# Mutating a minibinder against a peptidase M15A C-terminal domain-containing protein

The target is a peptidase M15A C-terminal domain-containing protein.

Target sequence: MYDKRLRSYRPKWFKTWELVSKAAYQARGEKAMLGMDARLLITIDELRTLLSEIDLKKAALICNNWKAGGSRGYSGLRLASDKYFTPFSAHGRGQAVDLISNHYTAQELRDLIIKHKDRFPYLTRMEEGVSWLHLDVFNLPEDAPENAILLFTKSGETHYA

Starting minibinder: QKFMSPEEKEEYLRKPFERSLKIFEKNKERNKDDSDTSDEEDLERFLSPMRSAFGGYDFSKFL

This is the structural model for those sequences.
Amino acid sequence: MYDKRLRSYRPKWFKTWELVSKAAYQARGEKAMLGMDARLLITIDELRTLLSEIDLKKAALICNNWKAGGSRGYSGLRLASDKYFTPFSAHGRGQAVDLISNHYTAQELRDLIIKHKDRFPYLTRMEEGVSWLHLDVFNLPEDAPENAILLFTKSGETHYA
Amino acid sequence: QKFMSPEEKEEYLRKPFERSLKIFEKNKERNKDDSDTSDEEDLERFLSPMRSAFGGYDFSKFL
Repeated sequence: MYDKRLRSYRPKWFKTWELVSKAAYQARGEKAMLGMDARLLITIDELRTLLSEIDLKKAALICNNWKAGGSRGYSGLRLASDKYFTPFSAHGRGQAVDLISNHYTAQELRDLIIKHKDRFPYLTRMEEGVSWLHLDVFNLPEDAPENAILLFTKSGETHYA
Repeated sequence: QKFMSPEEKEEYLRKPFERSLKIFEKNKERNKDDSDTSDEEDLERFLSPMRSAFGGYDFSKFL
């Protein structure tokens, strides 16, 4: 089935400046969002919707908060001049975010996503063992199980959920 | 399929890592006023995308 949202998607729960670096927003304004992969945007919006269904008071997710004076500026789209940029990163391709919650740990969020995996058809990878929720839509190898999410750790271990 | 020994993989990955580390150090200086993160936090945030790009490979051993 063709998902028409893959041509263009406007996040319901996230503003442009929450998903791109300050440099990206200064360069392109609202058009910086066009550098974000629609599959990623759909994924993070669905997670935020799921959390609202569970408990609206605990549903907020933070990607960047630089525009509000916070210290998180590089958790979404990164340009080549941005602090943690690497040439190989899914963040540089608009395919990754690093999210935190004031109410859930990163591991609780990973577990919740896995429990509701059928709601996240485009999510392909999550990092384990870090204090933030890394999500991305980077391609899986051809031999990945159907509908699998690749979990990878700091030590290089991988498994599928 | 082509498989590298651990030694071949390390050699293959060292140059991409060194290039990325140079970029990180330049960008850290360029953006030093943006946060009060520790050197350890900055390093971890640099290492994470390197790991994700290379199937989870642990680059910390190159430091």

All structures and binding effects described here are computed predictions, not experimental measurements.

## Step 1: F54Y

F54Y is predicted to bind more tightly than the starting design, and becomes the working design. Binder Phe54, in the loop after helix 2, rests against target Phe88. Tyrosine only grazes that ring, and binder Pro16 loses its own contact with it. The added hydroxyl has no evident partner, so the contacts do not explain the gain.

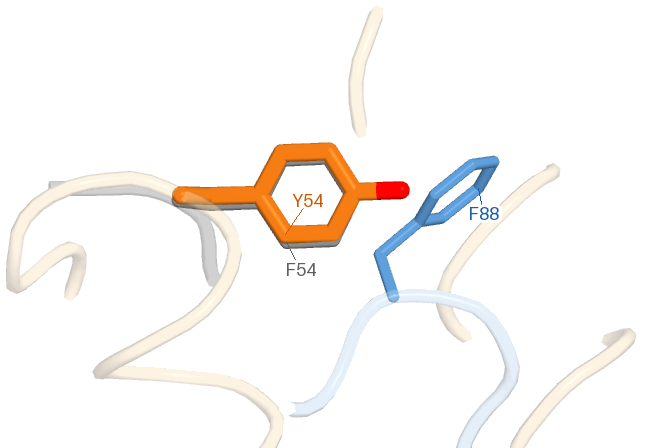
F54Y beside target Phe88, with the old side chain in gray, the new one in orange and target residues in blue. These views use one predicted model apiece and draw its polar contacts as dashes; the text counts only contacts that most of the models share.

## Step 2: S38D + P49E + S52N

With S38D + P49E + S52N, predicted binding is essentially unchanged, and the working design stays as it is. Binder position 38, in the loop between the helices, makes no lasting target contact with either residue.

In helix 2, Pro49 lies against target Thr86. Glutamate instead reaches target Tyr84 and forms a salt bridge with Arg78, but comes close to the like charge of Asp98. Binder Asn52 keeps the serine's contacts with target Arg125 and Phe152 and adds a hydrogen bond to His134. Meanwhile, binder Phe46 and Met50 lose touch with target Thr86. Gains and losses may simply cancel.

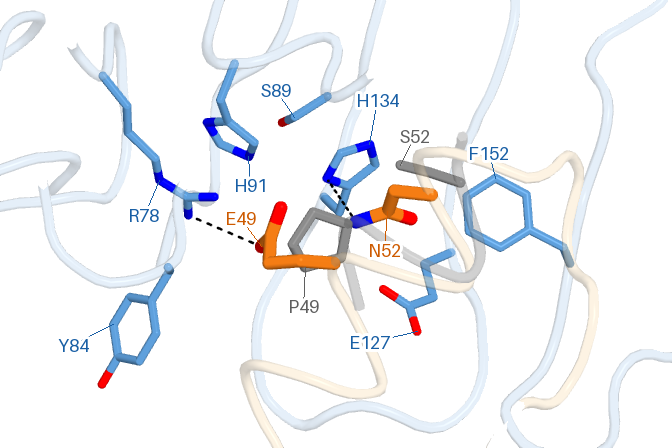
P49E and S52N among target residues including Arg78, Tyr84, His134 and Phe152.

## Step 3: P49S

P49S is predicted to bind far more tightly, and is carried forward. Serine keeps the proline's contact with target Thr86 and adds hydrogen bonds to Thr86, Arg78 and the backbone of Tyr84. Its own backbone also bonds to Thr86. Nearby, binder Ser52 gives up touching target Phe152 and gains a side-chain hydrogen bond to Arg125.

Proline has neither a backbone NH nor a hydroxyl, and serine supplies both in very little space. That probably suits this polar patch, without the charge that glutamate brought close to target Asp98.

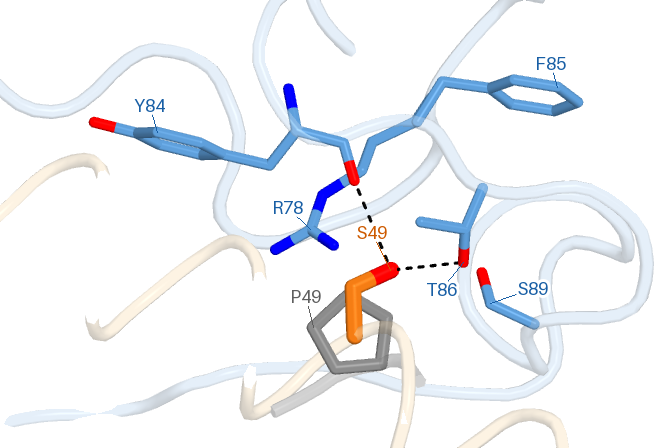
P49S with target Arg78, Tyr84, Phe85, Thr86 and Ser89.

## Step 4: D39E

D39E makes no appreciable difference to predicted binding and is not kept. This binder position lies early in helix 2, where neither acid has a consistent partner on the target.

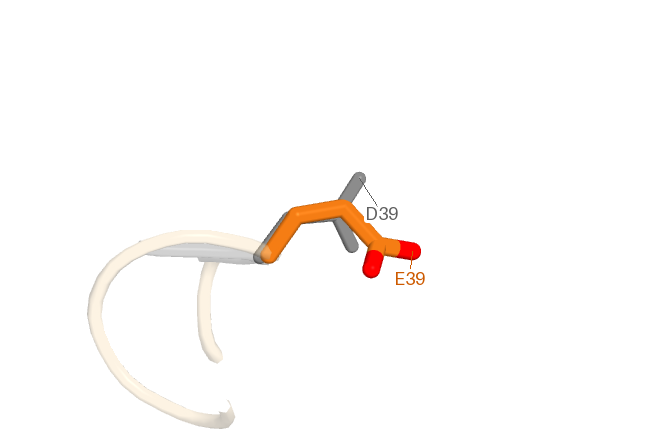
D39E, with no target residue close enough to be drawn.

## Step 5: N31H + R45Q + Y57F

The combination N31H + R45Q + Y57F is expected neither to help nor to hurt, so the working design stands. In helix 1, binder Asn31 hydrogen-bonds to target Tyr74 and the backbone of Ser81. Histidine keeps the Ser81 bond but exchanges Tyr74 for a contact with Lys83.

Binder Arg45, in helix 2, has mixed surroundings. It forms a salt bridge with target Asp98 and a hydrogen bond to Ser75, yet sits near the positive charges of Arg72 and Arg78. Glutamine sheds both the attractions and the repulsions while still lying against target Tyr84 and Trp132. In the binder's final loop, Phe57 brushes target Lys154 and Gly156, where tyrosine had no stable contact. The individual effects cannot be separated here.

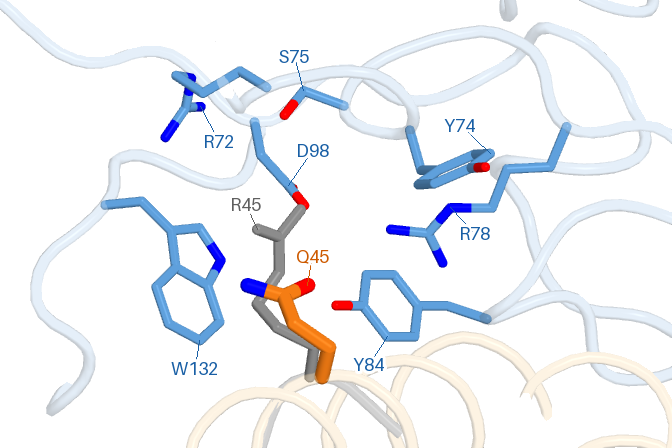
R45Q amid target Arg72, Ser75, Arg78, Tyr84, Asp98 and Trp132.

## Step 6: Q1M

Predicted binding stays about level with Q1M, which is set aside. Neither glutamine nor methionine at the binder's N terminus settles against the target.

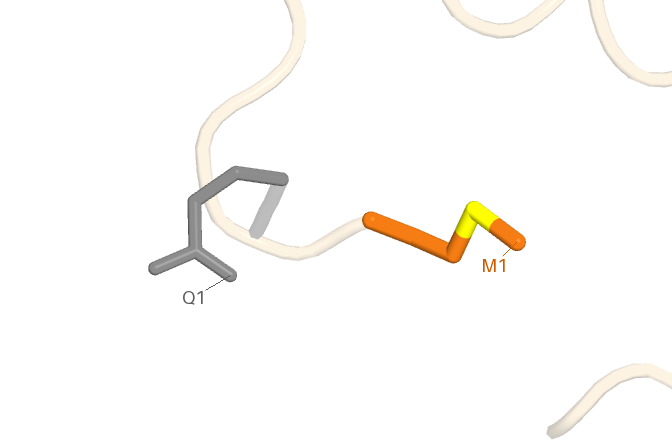
Q1M, with the old binder laid onto the new pose and no target residue near enough to show.

## Step 7: S52W

S52W is predicted to bind much more weakly, and Ser52 stays. Tryptophan at this helix 2 position keeps the backbone bond to target Arg125 but loses the side-chain one. Its ring spreads across target Arg125, Met126, Glu127, His134 and Phe152, and hydrogen-bonds to Glu127.

That looks generous, but binder Ser48 loses contact with target Trp132, and binder Arg51 with target Phe152. The bulky ring probably unseats its neighbors, whereas the smaller asparagine was tolerated in step 2's combination.

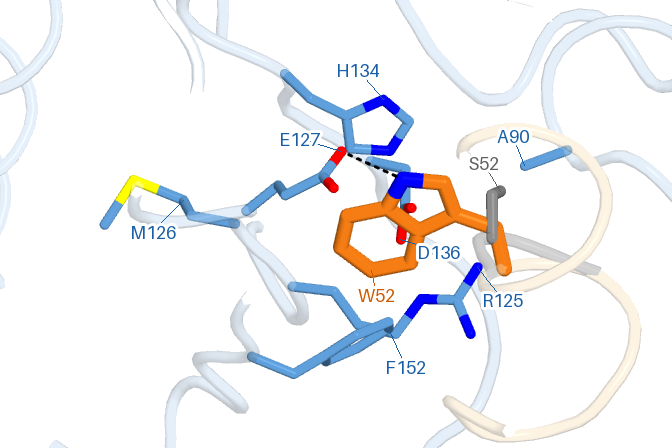
S52W against target Arg125, Met126, Glu127, His134 and Phe152.

## Step 8: F24A + F46Y + A53W

Together, F24A + F46Y + A53W are expected to hurt binding, and none is kept. Binder Phe24, in helix 1, leans on target Tyr84, a contact that alanine loses. In helix 2, Tyr46 still meets target Thr86 and Trp53 still meets target Phe88, so the larger side chains find no new partners. Binder Ser52 trades its side-chain bond to target Arg125 for bonds to Ser89 and the backbone of Ala90. Losing the aromatic contact at position 24 is a plausible cost, but no mutation is isolated.

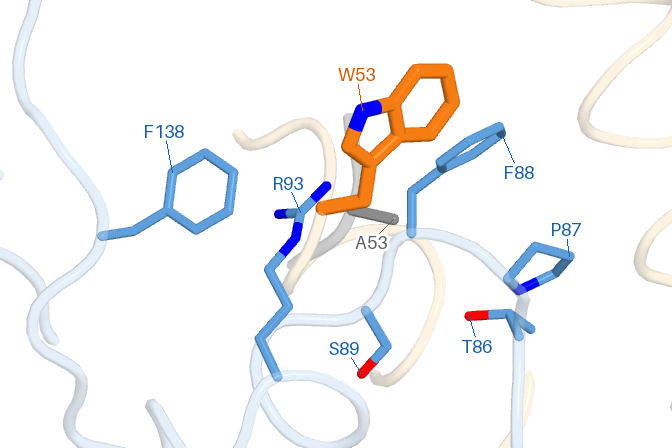
A53W near target Thr86, Pro87, Phe88 and Ser89.

## Step 9: R51E

R51E is expected to hurt badly and is discarded. Binder Arg51, in helix 2, forms a salt bridge with target Glu127 and lies along Phe152 and Lys154. The variant has no reliably modelled pose, so its contacts cannot be read. Most likely, reversing the charge turns attraction to Glu127 into repulsion.

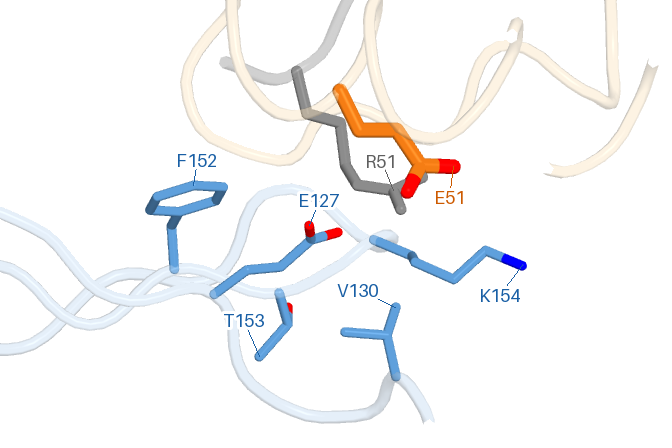
R51E with target Glu127, Val130, Phe152, Thr153 and Lys154.

## Step 10: F24W

With F24W the binder is predicted to bind more weakly, so Phe24 remains. Phenylalanine sits against target Tyr84, while the larger tryptophan only skims Tyr84 and Lys83. Alanine also lost this packing in step 8, which suggests that the site needs a ring of suitable shape and that extra bulk is no substitute.

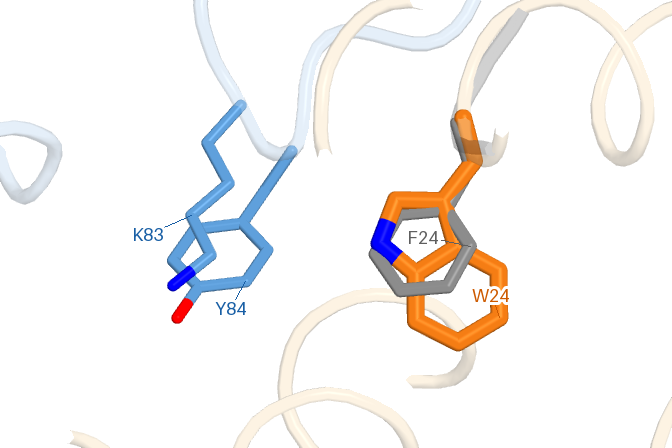
F24W next to target Lys83 and Tyr84.

## Step 11: S20K + N31Y + A53N

For S20K + N31Y + A53N, predicted binding is far weaker, and the working design is retained. Beforehand, binder Ser20 in helix 1 lightly touches target Thr86 and Pro87, binder Asn31 bonds to target Tyr74 and Ser81, and binder Ala53 sits against target Phe88.

The variant cannot be placed on the target with confidence. Lysine or tyrosine could crowd their sites, and a polar asparagine may suit Phe88 poorly, but the loss cannot be assigned to any one of them.

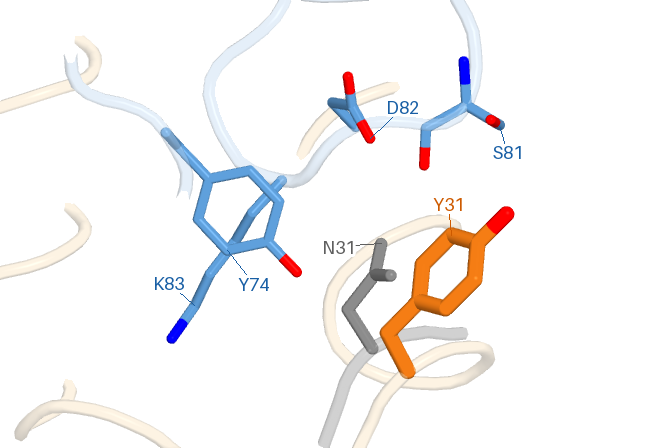
N31Y, laid onto the earlier design's pose, beside target Tyr74, Ser81, Asp82 and Lys83.

## Step 12: R45Y

R45Y is expected to hurt, and is dropped. Tyrosine keeps the arginine's packing against target Tyr84 and Trp132, but loses the bonds to Asp98 and Ser75 along with the nearby like charges. Glutamine made the same exchange in step 5 without an overall penalty, albeit alongside other mutations. The lost bonds may therefore not be the whole explanation, and a rigid ring perhaps fits here less well than a flexible side chain.

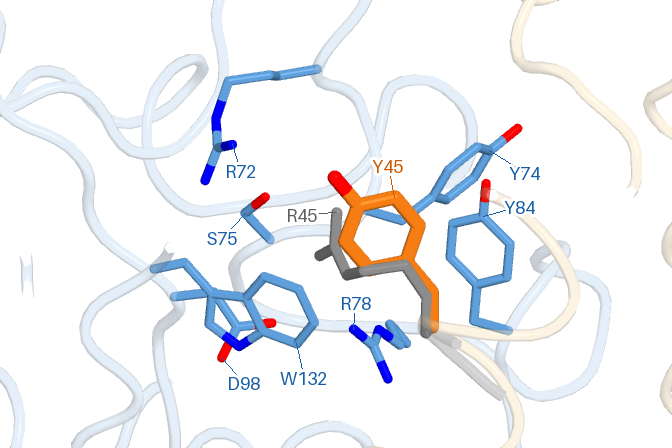
R45Y among target Arg72, Ser75, Arg78, Tyr84, Asp98 and Trp132.

## Step 13: R45Q + G55P + Y57F

R45Q + G55P + Y57F is predicted to bind more tightly and becomes the working design. Binder Gln45 again keeps target Tyr84 and Trp132 while giving up the arginine's charge interactions, and binder Phe57 again brushes target Lys154 and Gly156. In the loop after helix 2, Gly55 only grazes target Arg125 and Thr158, whereas proline settles against Leu150 and Phe152. Binder Ser20 and Phe24 also gain packing against target Thr86 and Lys83, respectively.

Proline offers a nonpolar ring to a hydrophobic patch and may stiffen the loop, making it an appealing explanation. However, step 5, which shares the other two mutations, also carried N31H, so the comparison does not isolate G55P.

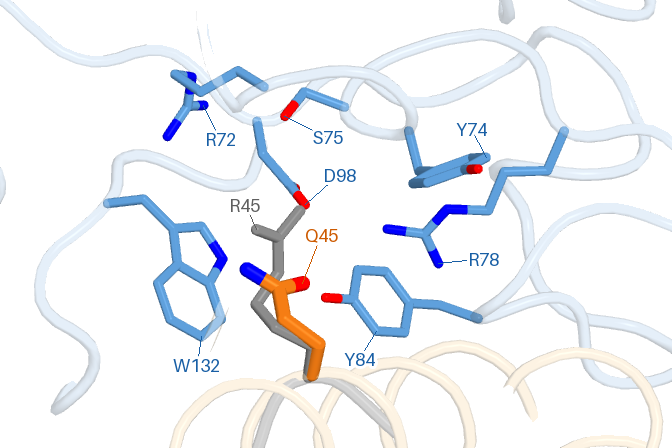
R45Q with target Arg72, Ser75, Arg78, Tyr84, Asp98 and Trp132 around it.

## Step 14: S20F

The S20F variant is predicted to bind more weakly and is not adopted. Binder Ser20 touches target Thr86 from helix 1, and phenylalanine extends that contact to Pro87 and Phe88. The added packing does not account for the loss, though the gap may favor a small residue. Lysine here was also part of an unfavorable combination.

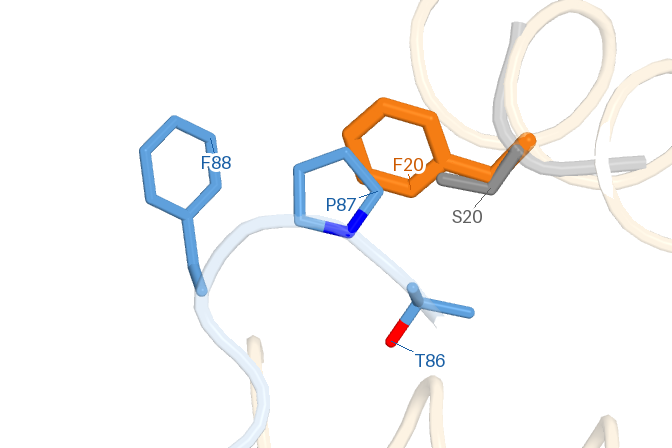
S20F beside target Thr86, Pro87 and Phe88.

## Step 15: E44Q

E44Q leaves predicted binding much the same, and Glu44 is retained. In helix 2, the glutamate rests on target Trp132 and forms a salt bridge with Lys154, while glutamine makes only glancing contact with either. This bridge apparently contributes little, in contrast to the sensitivity at binder Arg51, although that test reversed a charge and this one only removes it.

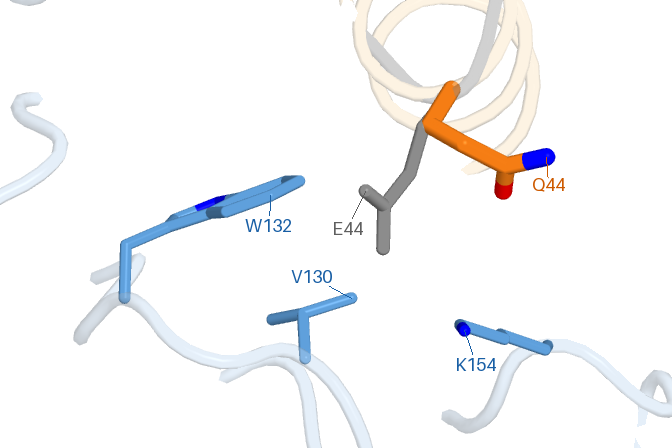
E44Q near target Val130, Trp132 and Lys154.

## Step 16: F57Y

Restoring tyrosine with F57Y has no clear effect on predicted binding, so Phe57 stays. Either ring in this binder loop just brushes target Lys154 and Gly156. The hydroxyl seems unimportant, which suggests that step 13's gain comes from Gln45, Pro55 or both.

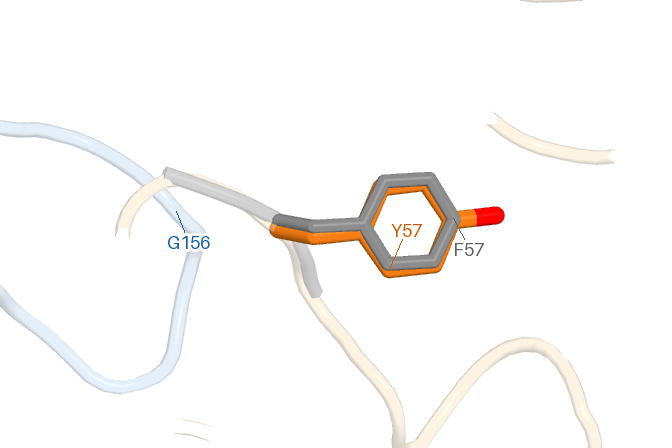
F57Y beside target Gly156.

## What the target wants from a binder

The best design overall is the one from step 13, which carries R45Q + P49S + F54Y + G55P + Y57F. It has a confidently modelled interface and is predicted to bind far more tightly than the starting design.

Final minibinder: QKFMSPEEKEEYLRKPFERSLKIFEKNKERNKDDSDTSDEEDLEQFLSSMRSAYPGFDFSKFL

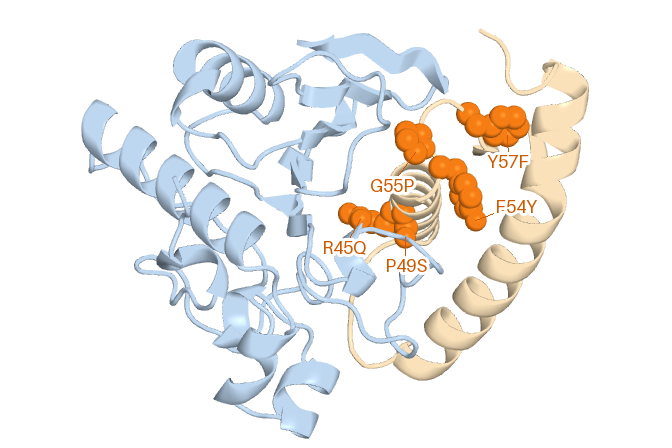
The final complex, with the target in pale blue, the binder in pale orange and the side chains that differ from the start as orange spheres.

The predictions favor small, polar residues where helix 2 meets the target closely. Binder Ser49, the clearest single gain, hydrogen-bonds to target Thr86 and the backbone of Tyr84. Binder Ser52 bonds to target Ser89, Ala90 and Arg125. Between them, position 51 favors a positive side chain facing target Glu127.

Nonpolar contact is favored where it fits, as with binder Phe24 against target Tyr84. Binder Pro55 against target Leu150 and Phe152, and Gln45 against Tyr84 and Trp132, are supported only in combination. Tyrosine is preferred to phenylalanine at binder position 54 for reasons that remain unclear. Binder Asn27, Asn31 and Asp42 maintain polar contacts with the target's Tyr74 to Tyr84 loop, though none is tested alone.

The predictions argue against an acid at binder position 51, tryptophan at 24 or 52, phenylalanine at 20 and tyrosine at 45, while the changes tried at 1, 39, 44 and 57 matter little. On this target, touching more residues does not by itself make for tighter predicted binding.